Client: Which surface does this nanobody cover on its target, a pyridoxamine 5'-phosphate oxidase family protein from Myxococcota?

Target: MTDAERSRAIVTRARAATLSTVARDPAGYPYGSLVAVASDAAGRPLLLLSRLAEHTQNLAERSDASLLFAEELVAGAPLLSGGRVTLLGPCRLVPERERAGARATFLAAHADATYVDFPDFAFYRLEPIAARFVGGFGRMSWVSADEYLA

Starting nanobody: QVQLVESGGGLVQAGGSLRLSCAASGRTFKGYIFGWFRQAPGKEREIVGAISWSSGSTYYADSVRGRVTISRDYAQNTVYLQMNSLKPEDTAVYYCAALSEDGVPGYRYPSGYDYWGQGTQVTVSS

The predicted pose of the binder on its target:
């Protein structure tokens, strides 16, 4: 598998990731949070976020974000031996016309998301502009958005 | 020591209005959500609405949407619940609560909250 194919496999298998947003207070600091994630057909991450959450408020001011995906390690494996991917790009509200598709995609990955139709939650999508692949033990590369999405 | 103290409850005629206050103290509330809950006799405590302390973003339960407004005042460290067009079914003990926000829908449920006020009685007569 190419690094791009491996990156997409890591992302599309993930059910959770670390979302990094730009904090409003203290201003400009990276703010990390754990989020449930699904992927659309193109491999773009989909999130279901409350409008009251800190990361959602951060994204409303500045859409620049990243998502870190890590493969689950087997017991006893070296800590940094697992594959991982950072996707970087703007994370924005999914348009209303696309909500039904986002809903279906998210529920396919998270059948237990009883809050999917709560009016205080909305779908967000990260549009990748770059990916950083780390396969472990010295295998690493930058993957372009075109390569990731191909 | 954190304290939430509700005030402003009382008896009001149907169609009337009432403003509840929740005075908060004992810590800074950056990153907190304040929720208003109510409990009618024989019923479980239910969400009325919530507000993010930092942003002022709000959520309102369907049963009260269009009739209530939640606001906050930084200088007085206070959250308000304005209730209009009151109905007899709004009769309940109203509680203020606060939780540290964590990105899940915990603010919709009583079990998600770390701090609670003592409650204030609202009675709406027909």
């Amino acid at each position: 598998m190419t690094d791009a194919e491996r990156s997409r496999a890591i992302v599309t298998r993930a059910r959770a990731a670390t979302l990094s947003t730009v904090a409003r207070d203290p201003a400009g600091y990276p703010y990390g949070s754990l989020v449930a994630v699904a992927s659309d057909a193109a491999g773009r991450p989909l999130l279901l976020l409350s409008r009251l959450a800190e990361h959602t408020q951060n994204l409303a001011e500045r859409s620049d974000a990243s998502l870190l995906f890590a493969e689950e390690l087997v017991a006893g494996a070296p800590l940094l031996s697992g594959g991982r991917v950072t996707l970087l790009g703007p994370c924005r509200l999914v348009p209303e016309r696309e909500r039904a598709g986002a809903r279906a995609t998210f529920l396919a990955a998270h059948a237990d998301a009883t809050y999917v139709d709560f009016p205080d939650f909305a779908f967000y999508r990260l549009e990748p502009i770059a990916a950083r692949f780390v396969g472990g033990f010295g295998r690493m590369s930058w993957v372009s958005a075109d390569e990731y999405l191909a | 020591q954190v304290q939430l103290v509700e005030s402003g409850g009382g008896l009001v005629q149907a169609g009337g209005s009432l403003r509840l206050s929740c005075a908060a103290s004992g810590r800074t509330f950056k990153g907190y959500i304040f929720g208003w809950f109510r409990q009618a006799p024989g019923k479980e405590r239910e969400i009325v609405g919530a507000i993010s302390w930092s942003s002022g973003s709000t959520y309102y339960a369907d049963s009260v949407r269009g009739r209530v407004t939640i606001s906050r005042d930084y200088a007085q460290n206070t959250v308000y619940l304005q209730m209009n067009s009151l109905k007899p079914e709004d009769t309940a003990v109203y509680y203020c609560a606060a939780l540290s926000e964590d990105g899940v829908p915990g603010y919709r449920y009583p079990s998600g909250y770390d701090y609670w006020g003592q409650g204030t009685q609202v009675t709406v007569s027909s």

Consultant: It covers the target's stretch from Ser50 to Gln57, a neighbouring patch of Tyr115, Phe118, Asp120 and Phe121, and the loop carrying Asp25. Numbering is sequential along each chain, not by an antibody scheme. All structures and outcomes here come from computation, with no affinity measured.

Client: Take Glu101Ala with Tyr107Val, in CDR3. Glu101 meets the target's Ala53 and Glu54 backbone; Tyr107 lies against its Ser50, Leu52 and Asp120, hydrogen bonding to Ser50 and Asp120. Does this variant hold on as well as before?

Consultant: No, far less well in the prediction, with no reliable pose. Neither replacement can make those side-chain hydrogen bonds, which may explain it.

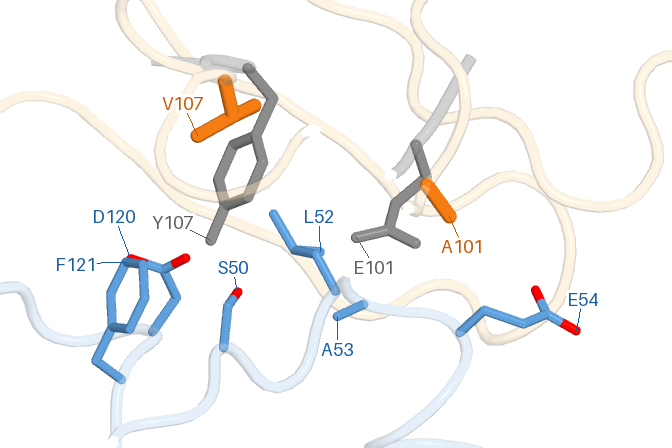
Tyr107Val and Glu101Ala near target Ser50, Leu52, Glu54 and Asp120, with old side chains gray, new ones orange and target residues blue. Only one of the repeated predictions is pictured each time, with dashes for its possible hydrogen bonds; some don't hold up in repeat predictions, and the text doesn't count them.

Client: Ser52, in CDR2, hydrogen bonds to the target's Gln57, and Gly103 grazes its Ala53, His55 and Phe121. Would Ser52Asn with Gly103Thr be an improvement?

Consultant: No, a predicted setback, and the placement is uncertain. Both residues grow, so crowding is possible.

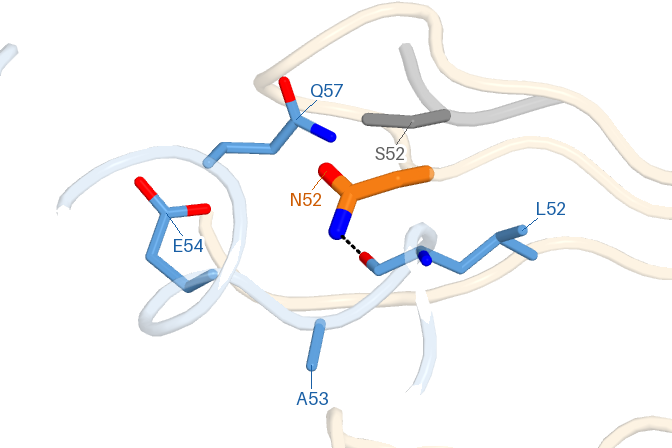
Ser52Asn near target Leu52 and Gln57.

Client: Is Ser55Gly with Ser100Ala worth pursuing? Ser55 touches and hydrogen bonds to the target's Gln57; Ser100 has no lasting contact.

Consultant: Yes, it is predicted to bind better and becomes the parent sequence. Gly55 bonds to target Gln57 through its backbone, and binder Ser57 gains a bond to the target's Arg51 backbone. Glycine may let CDR2 settle, though Ala100, still out of contact, could help indirectly.

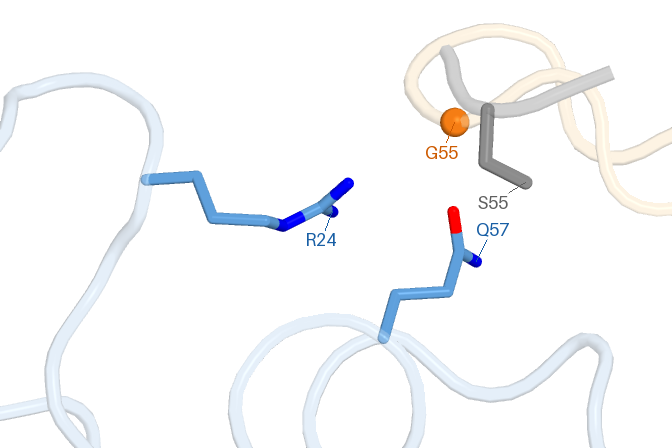
Ser55Gly near target Arg24 and Gln57.

Client: Lys30, in CDR1, forms a salt bridge and a hydrogen bond with the target's Asp25; Tyr107 spans its Ser50, Leu52 and Asp120. True or false: Lys30Arg with Tyr107Gln boosts affinity.

Consultant: False; predicted affinity falls sharply. Arg30 keeps the hydrogen bond but loses the salt bridge. Gln107 still bonds to Ser50 and Asp120, but packs against target Phe121 instead, and binder Pro105 leaves target Phe118. Hydrogen bonds alone seem insufficient.

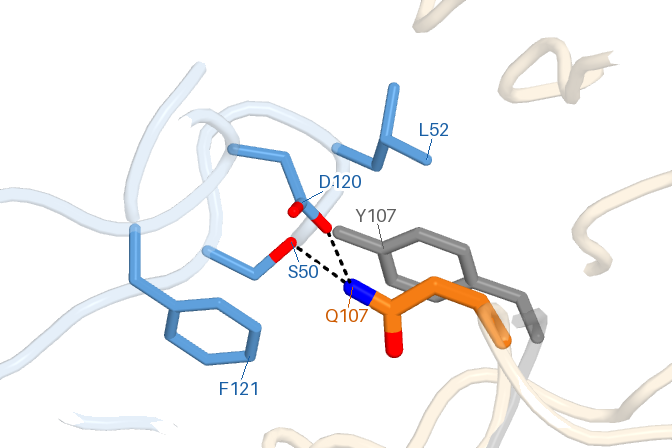
Tyr107Gln among target Ser50, Leu52, Asp120 and Phe121.

Client: Lys30 pairs with target Asp25, and Pro105 rests on the target's Tyr115, Phe118 and Phe121. Does Lys30His with Pro105Ser hold on as well?

Consultant: No, the modelled hold is much weaker, without a dependable pose. Histidine is short and mostly neutral, and serine offers aromatic rings little surface; either could matter.

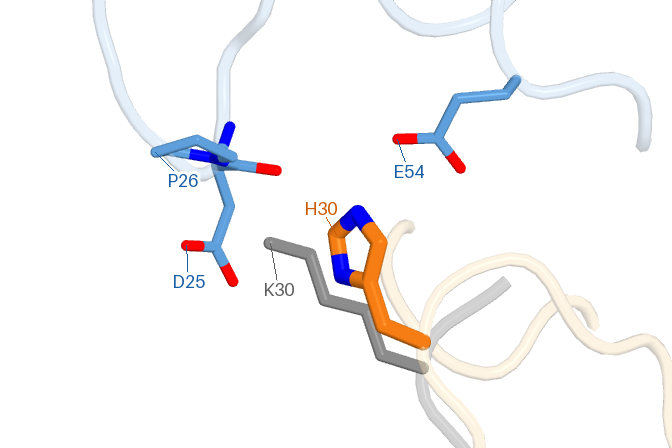
Lys30His near target Asp25, Pro26 and Glu54.

Client: Would Tyr59Phe with Pro105Arg improve things? Tyr59 leans on the target's Asp120, and Pro105 on its aromatic patch.

Consultant: No, a computed setback. Phe59 only brushes target Leu52, and Arg105 target Phe121. Binder Ser57 switches from the target's Arg51 to its Gln57, and Tyr107 adds a backbone bond to Asp120, but Lys30's salt bridge and Gly55's bond disappear. Lost aromatic packing may unsettle the interface.

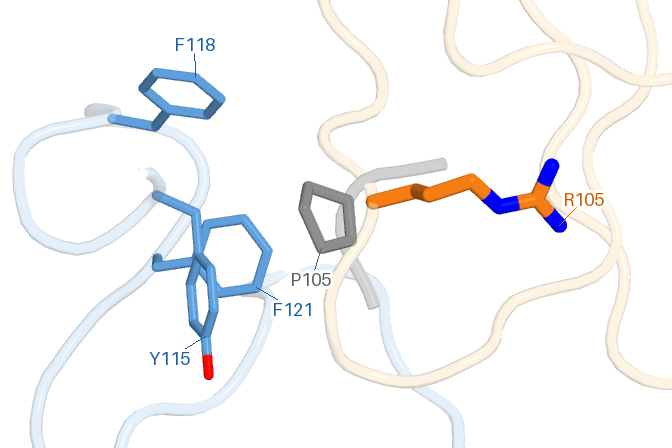
Pro105Arg beside target Tyr115, Phe118 and Phe121.

Client: Gly55's backbone bonds to target Gln57, and Val104 skims target Phe121. Is Gly55Arg with Val104Ile worth pursuing?

Consultant: No, it is expected to bind far worse, and no clear pose emerges. Arginine may be too bulky there, or repelled by the target's Arg24, though Ile104 could contribute.

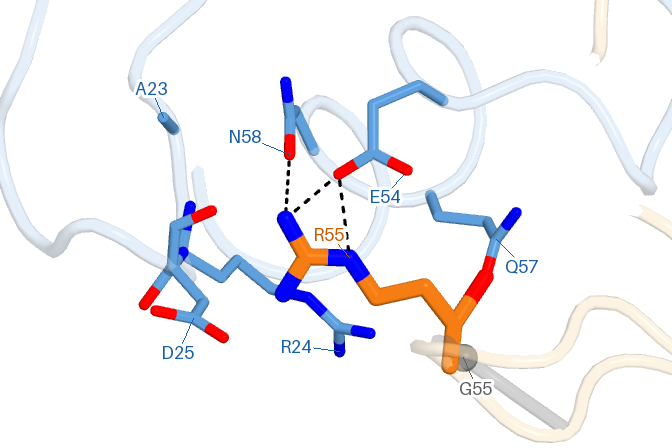
Gly55Arg near target Arg24, Asp25, Glu54 and Gln57.

Client: True or false: Val104Ala with Tyr107Lys raises affinity. That replaces the light touch on target Phe121 and the ring against target Ser50, Leu52 and Asp120.

Consultant: False; computed affinity drops steeply, and the pose is unresolved. Lysine could in principle pair with Asp120, but charge probably cannot substitute for a flat ring.

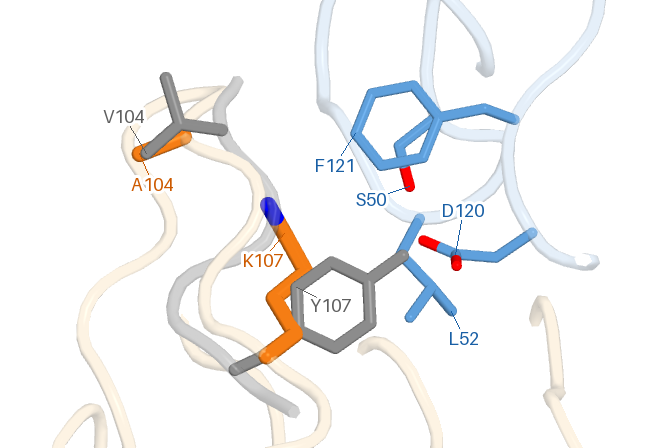
Tyr107Lys and Val104Ala near target Ser50, Leu52, Asp120 and Phe121.

Client: Binder Ser57 bonds to the target's Arg51 backbone and touches its Leu52; Tyr59 meets its Asp120. Does Ser57Gln with Tyr59Phe hold on as well?

Consultant: Yes, and even better by prediction, so this becomes the parent sequence. Binder Gln57 gives up that bond but lies along the target's Arg51, Leu52 and Gln57, while Phe59 covers Leu52 and Asp120. Binder Pro105 slips off target Phe118, but fuller burial of the greasy Leu52 plausibly outweighs that.

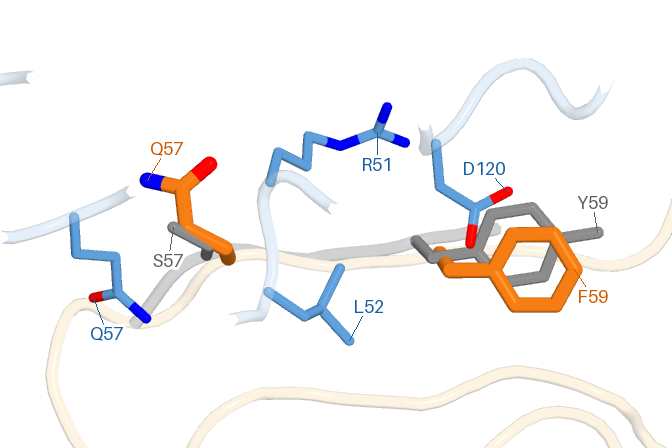
Ser57Gln and Tyr59Phe around target Arg51, Leu52, Gln57 and Asp120.

Client: Ile33 and Phe59 both press on target Leu52, Phe59 also on Asp120. Would Ile33Phe with Phe59Val be an improvement?

Consultant: No, a large predicted setback. Phe33 still meets Leu52, and binder Glu101 gains contact with target Glu54, but Val59 hardly reaches the target, and Tyr107 stops packing against Ser50 and Asp120. Valine seems too short, and Phe33 may disturb its neighbours.

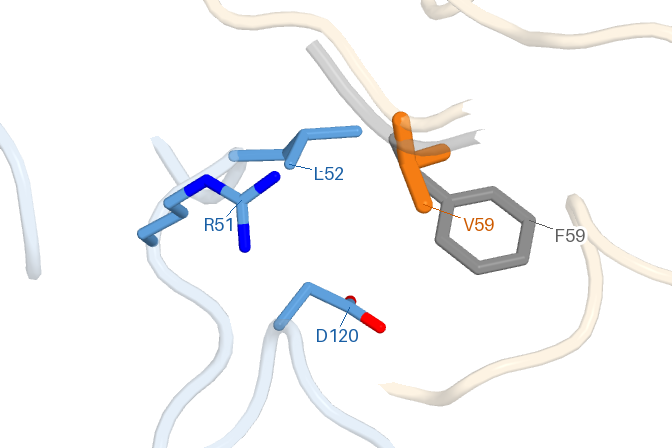
Phe59Val near target Arg51, Leu52 and Asp120.

Client: Is Ser52Asp with Tyr107Asp worth pursuing? Ser52 now touches target Leu52 besides bonding to target Gln57, and Tyr107 bonds to target Ser50 and Asp120.

Consultant: No, modelled binding is far worse, with no trustworthy pose. Burying carboxylates beside Leu52 is probably costly, and Asp120 may repel Asp107.

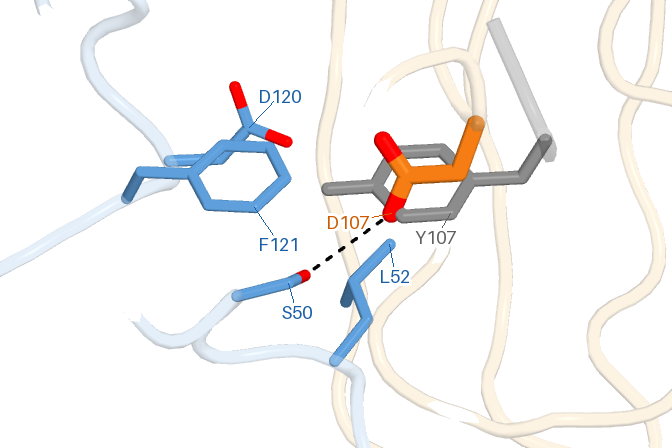
Tyr107Asp near target Ser50, Leu52, Asp120 and Phe121.

Client: Pro105 sits against the target's Tyr115 and Phe121; Ser111 has no regular partner. True or false: Pro105Glu with Ser111Glu boosts affinity.

Consultant: False; predicted affinity stays about level, so the parent sequence stands. Glu105 touches the same rings, perhaps through its methylene groups, and Glu111 stays out of contact.

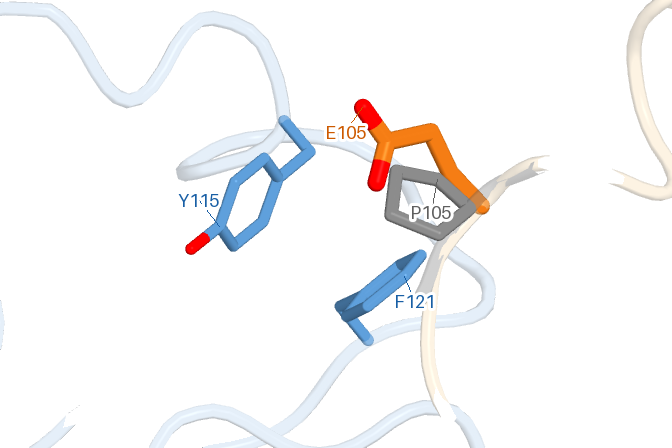
Pro105Glu beside target Tyr115 and Phe121.

Client: Does Ile51Glu with Tyr107Pro hold on as well? Ile51 just grazes target Leu52, while Tyr107 lies against it and bonds to Ser50 and Asp120.

Consultant: No, it is predicted to hold far less well, and cannot be placed with confidence. Proline lacks tyrosine's reach and hydroxyl, and Glu51 may put charge into a normally buried nanobody position.

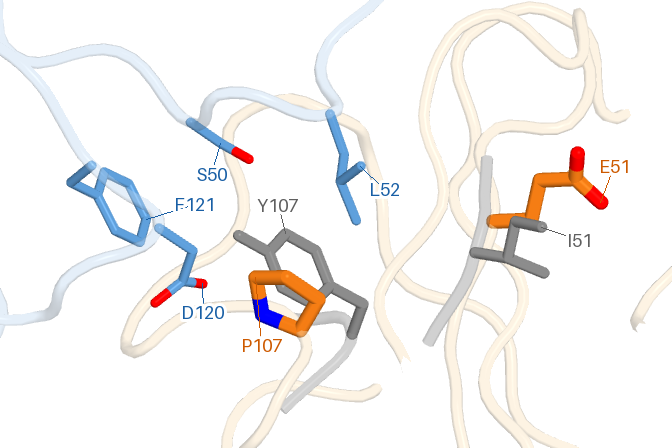
Tyr107Pro and Ile51Glu near target Ser50, Leu52, Asp120 and Phe121.

Client: Gly103 skirts the target's Ala53 and His55, and Pro105 touches its Tyr115 and Phe121. Would Gly103Tyr with Pro105Trp improve on the parent sequence?

Consultant: No, a modelled setback. Tyr103 finds no stable partner, and Trp105 meets only the same rings. Binder Glu101 gains contact with target Glu54, but Phe59 loses Leu52 and Tyr107 loses Ser50. The bulk may displace the loop.

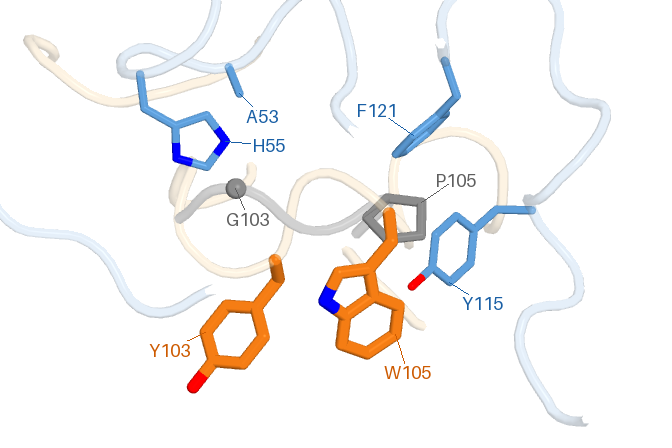
Pro105Trp and Gly103Tyr near target Ala53, His55, Tyr115 and Phe121.

Client: Is Ile51Leu with Ser52Pro worth pursuing? Ile51 brushes target Leu52; Ser52 touches it and bonds to target Gln57.

Consultant: No, predicted binding is much worse. Leu51 drifts from the target, and Pro52 keeps Leu52 but loses the bond. Binder Gln57 loses the target's Leu52 and Gln57, and Thr58 its backbone bond to target Arg51, suggesting a distorted CDR2.

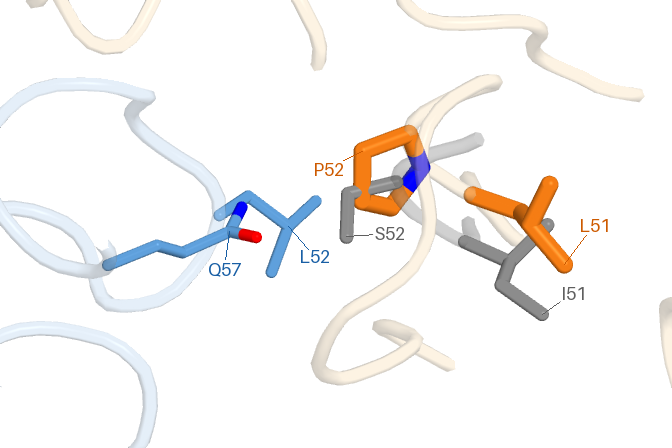
Ser52Pro and Ile51Leu near target Leu52 and Gln57.

Client: Glu101 touches the target's Ala53 and bonds to its Glu54 backbone; Pro105 meets its Tyr115 and Phe121. True or false: Glu101Asp with Pro105Glu boosts affinity.

Consultant: True, computed affinity goes up, making this the parent sequence. Both positions keep their partners, and Asp101 even sits near Glu54's like charge, so the contacts don't explain the gain. Glu105 was neutral alongside Ser111Glu, which hints at Asp101 without isolating it.

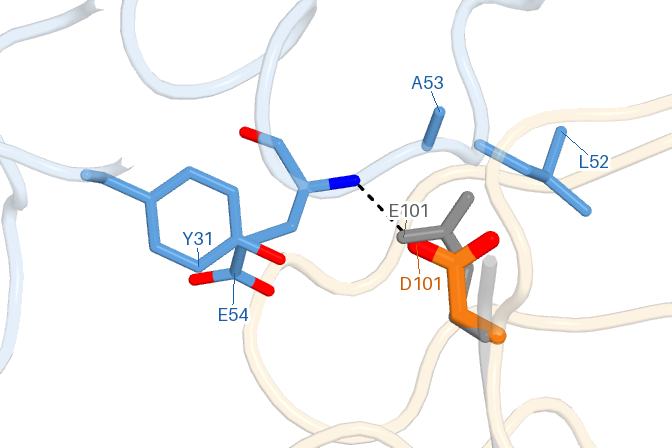
Glu101Asp near target Leu52, Ala53 and Glu54.

Client: Binder Gln57 lies along the target's Arg51, Leu52 and Gln57, and Glu105 against its Tyr115 and Phe121. Does Gln57Ser with Glu105Ala hold on as well?

Consultant: No, less well in the prediction. Ser57 regains the Arg51 backbone bond but packs only against Leu52; Ala105 trades target Tyr115 for Phe118. The shorter side chains probably cover less surface.

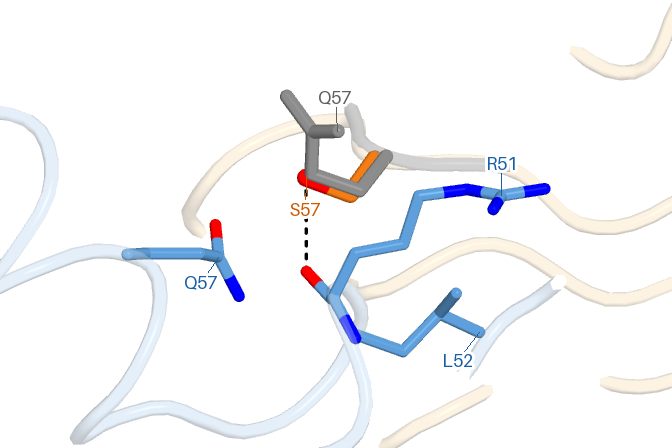
Gln57Ser near target Arg51, Leu52 and Gln57.

Client: Which design comes out best?

Consultant: The one carrying Ser55Gly, Ser100Ala, Ser57Gln, Tyr59Phe, Glu101Asp and Pro105Glu. It is predicted to bind far better than the start, with moderate confidence in its interface.

Final nanobody: QVQLVESGGGLVQAGGSLRLSCAASGRTFKGYIFGWFRQAPGKEREIVGAISWSGGQTFYADSVRGRVTISRDYAQNTVYLQMNSLKPEDTAVYYCAALADDGVEGYRYPSGYDYWGQGTQVTVSS

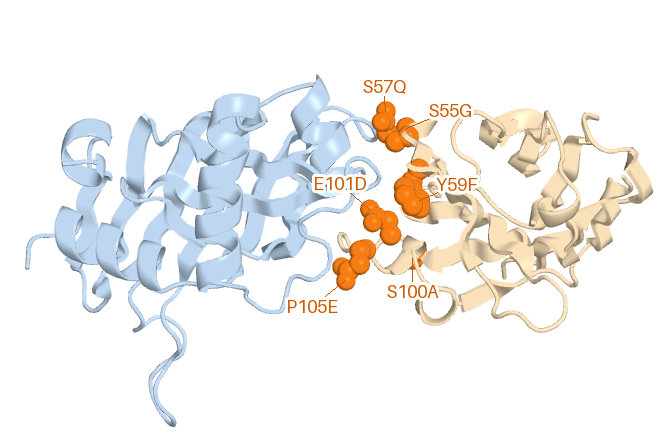
The whole final complex, target pale blue and binder pale orange, with side chains that differ from the start as orange spheres.

Client: So what does this target want from a binder?

Consultant: The predictions favor enclosing the target's Leu52 with the binder's Ile33, Ser52, Gln57, Phe59 and Tyr107. That tyrosine supplies both a ring and hydrogen bonds to target Ser50 and Asp120; every variant replacing it fares far worse. Small residues suit binder positions 52 and 55, bonding to target Gln57, and Thr58's backbone meets target Arg51. Binder Lys30 and Arg108 supply positive partners for target Asp25 and Asp120, Asp101 engages the target's Glu54 backbone, and glutamate or proline at 105 suits its aromatic patch.

The predictions argue against bulk at binder positions 55 and 103, arginine or tryptophan at 105, a short side chain at 59, and replacing Lys30 or Ser52. Since the changes all come in pairs, each single-position preference remains an inference.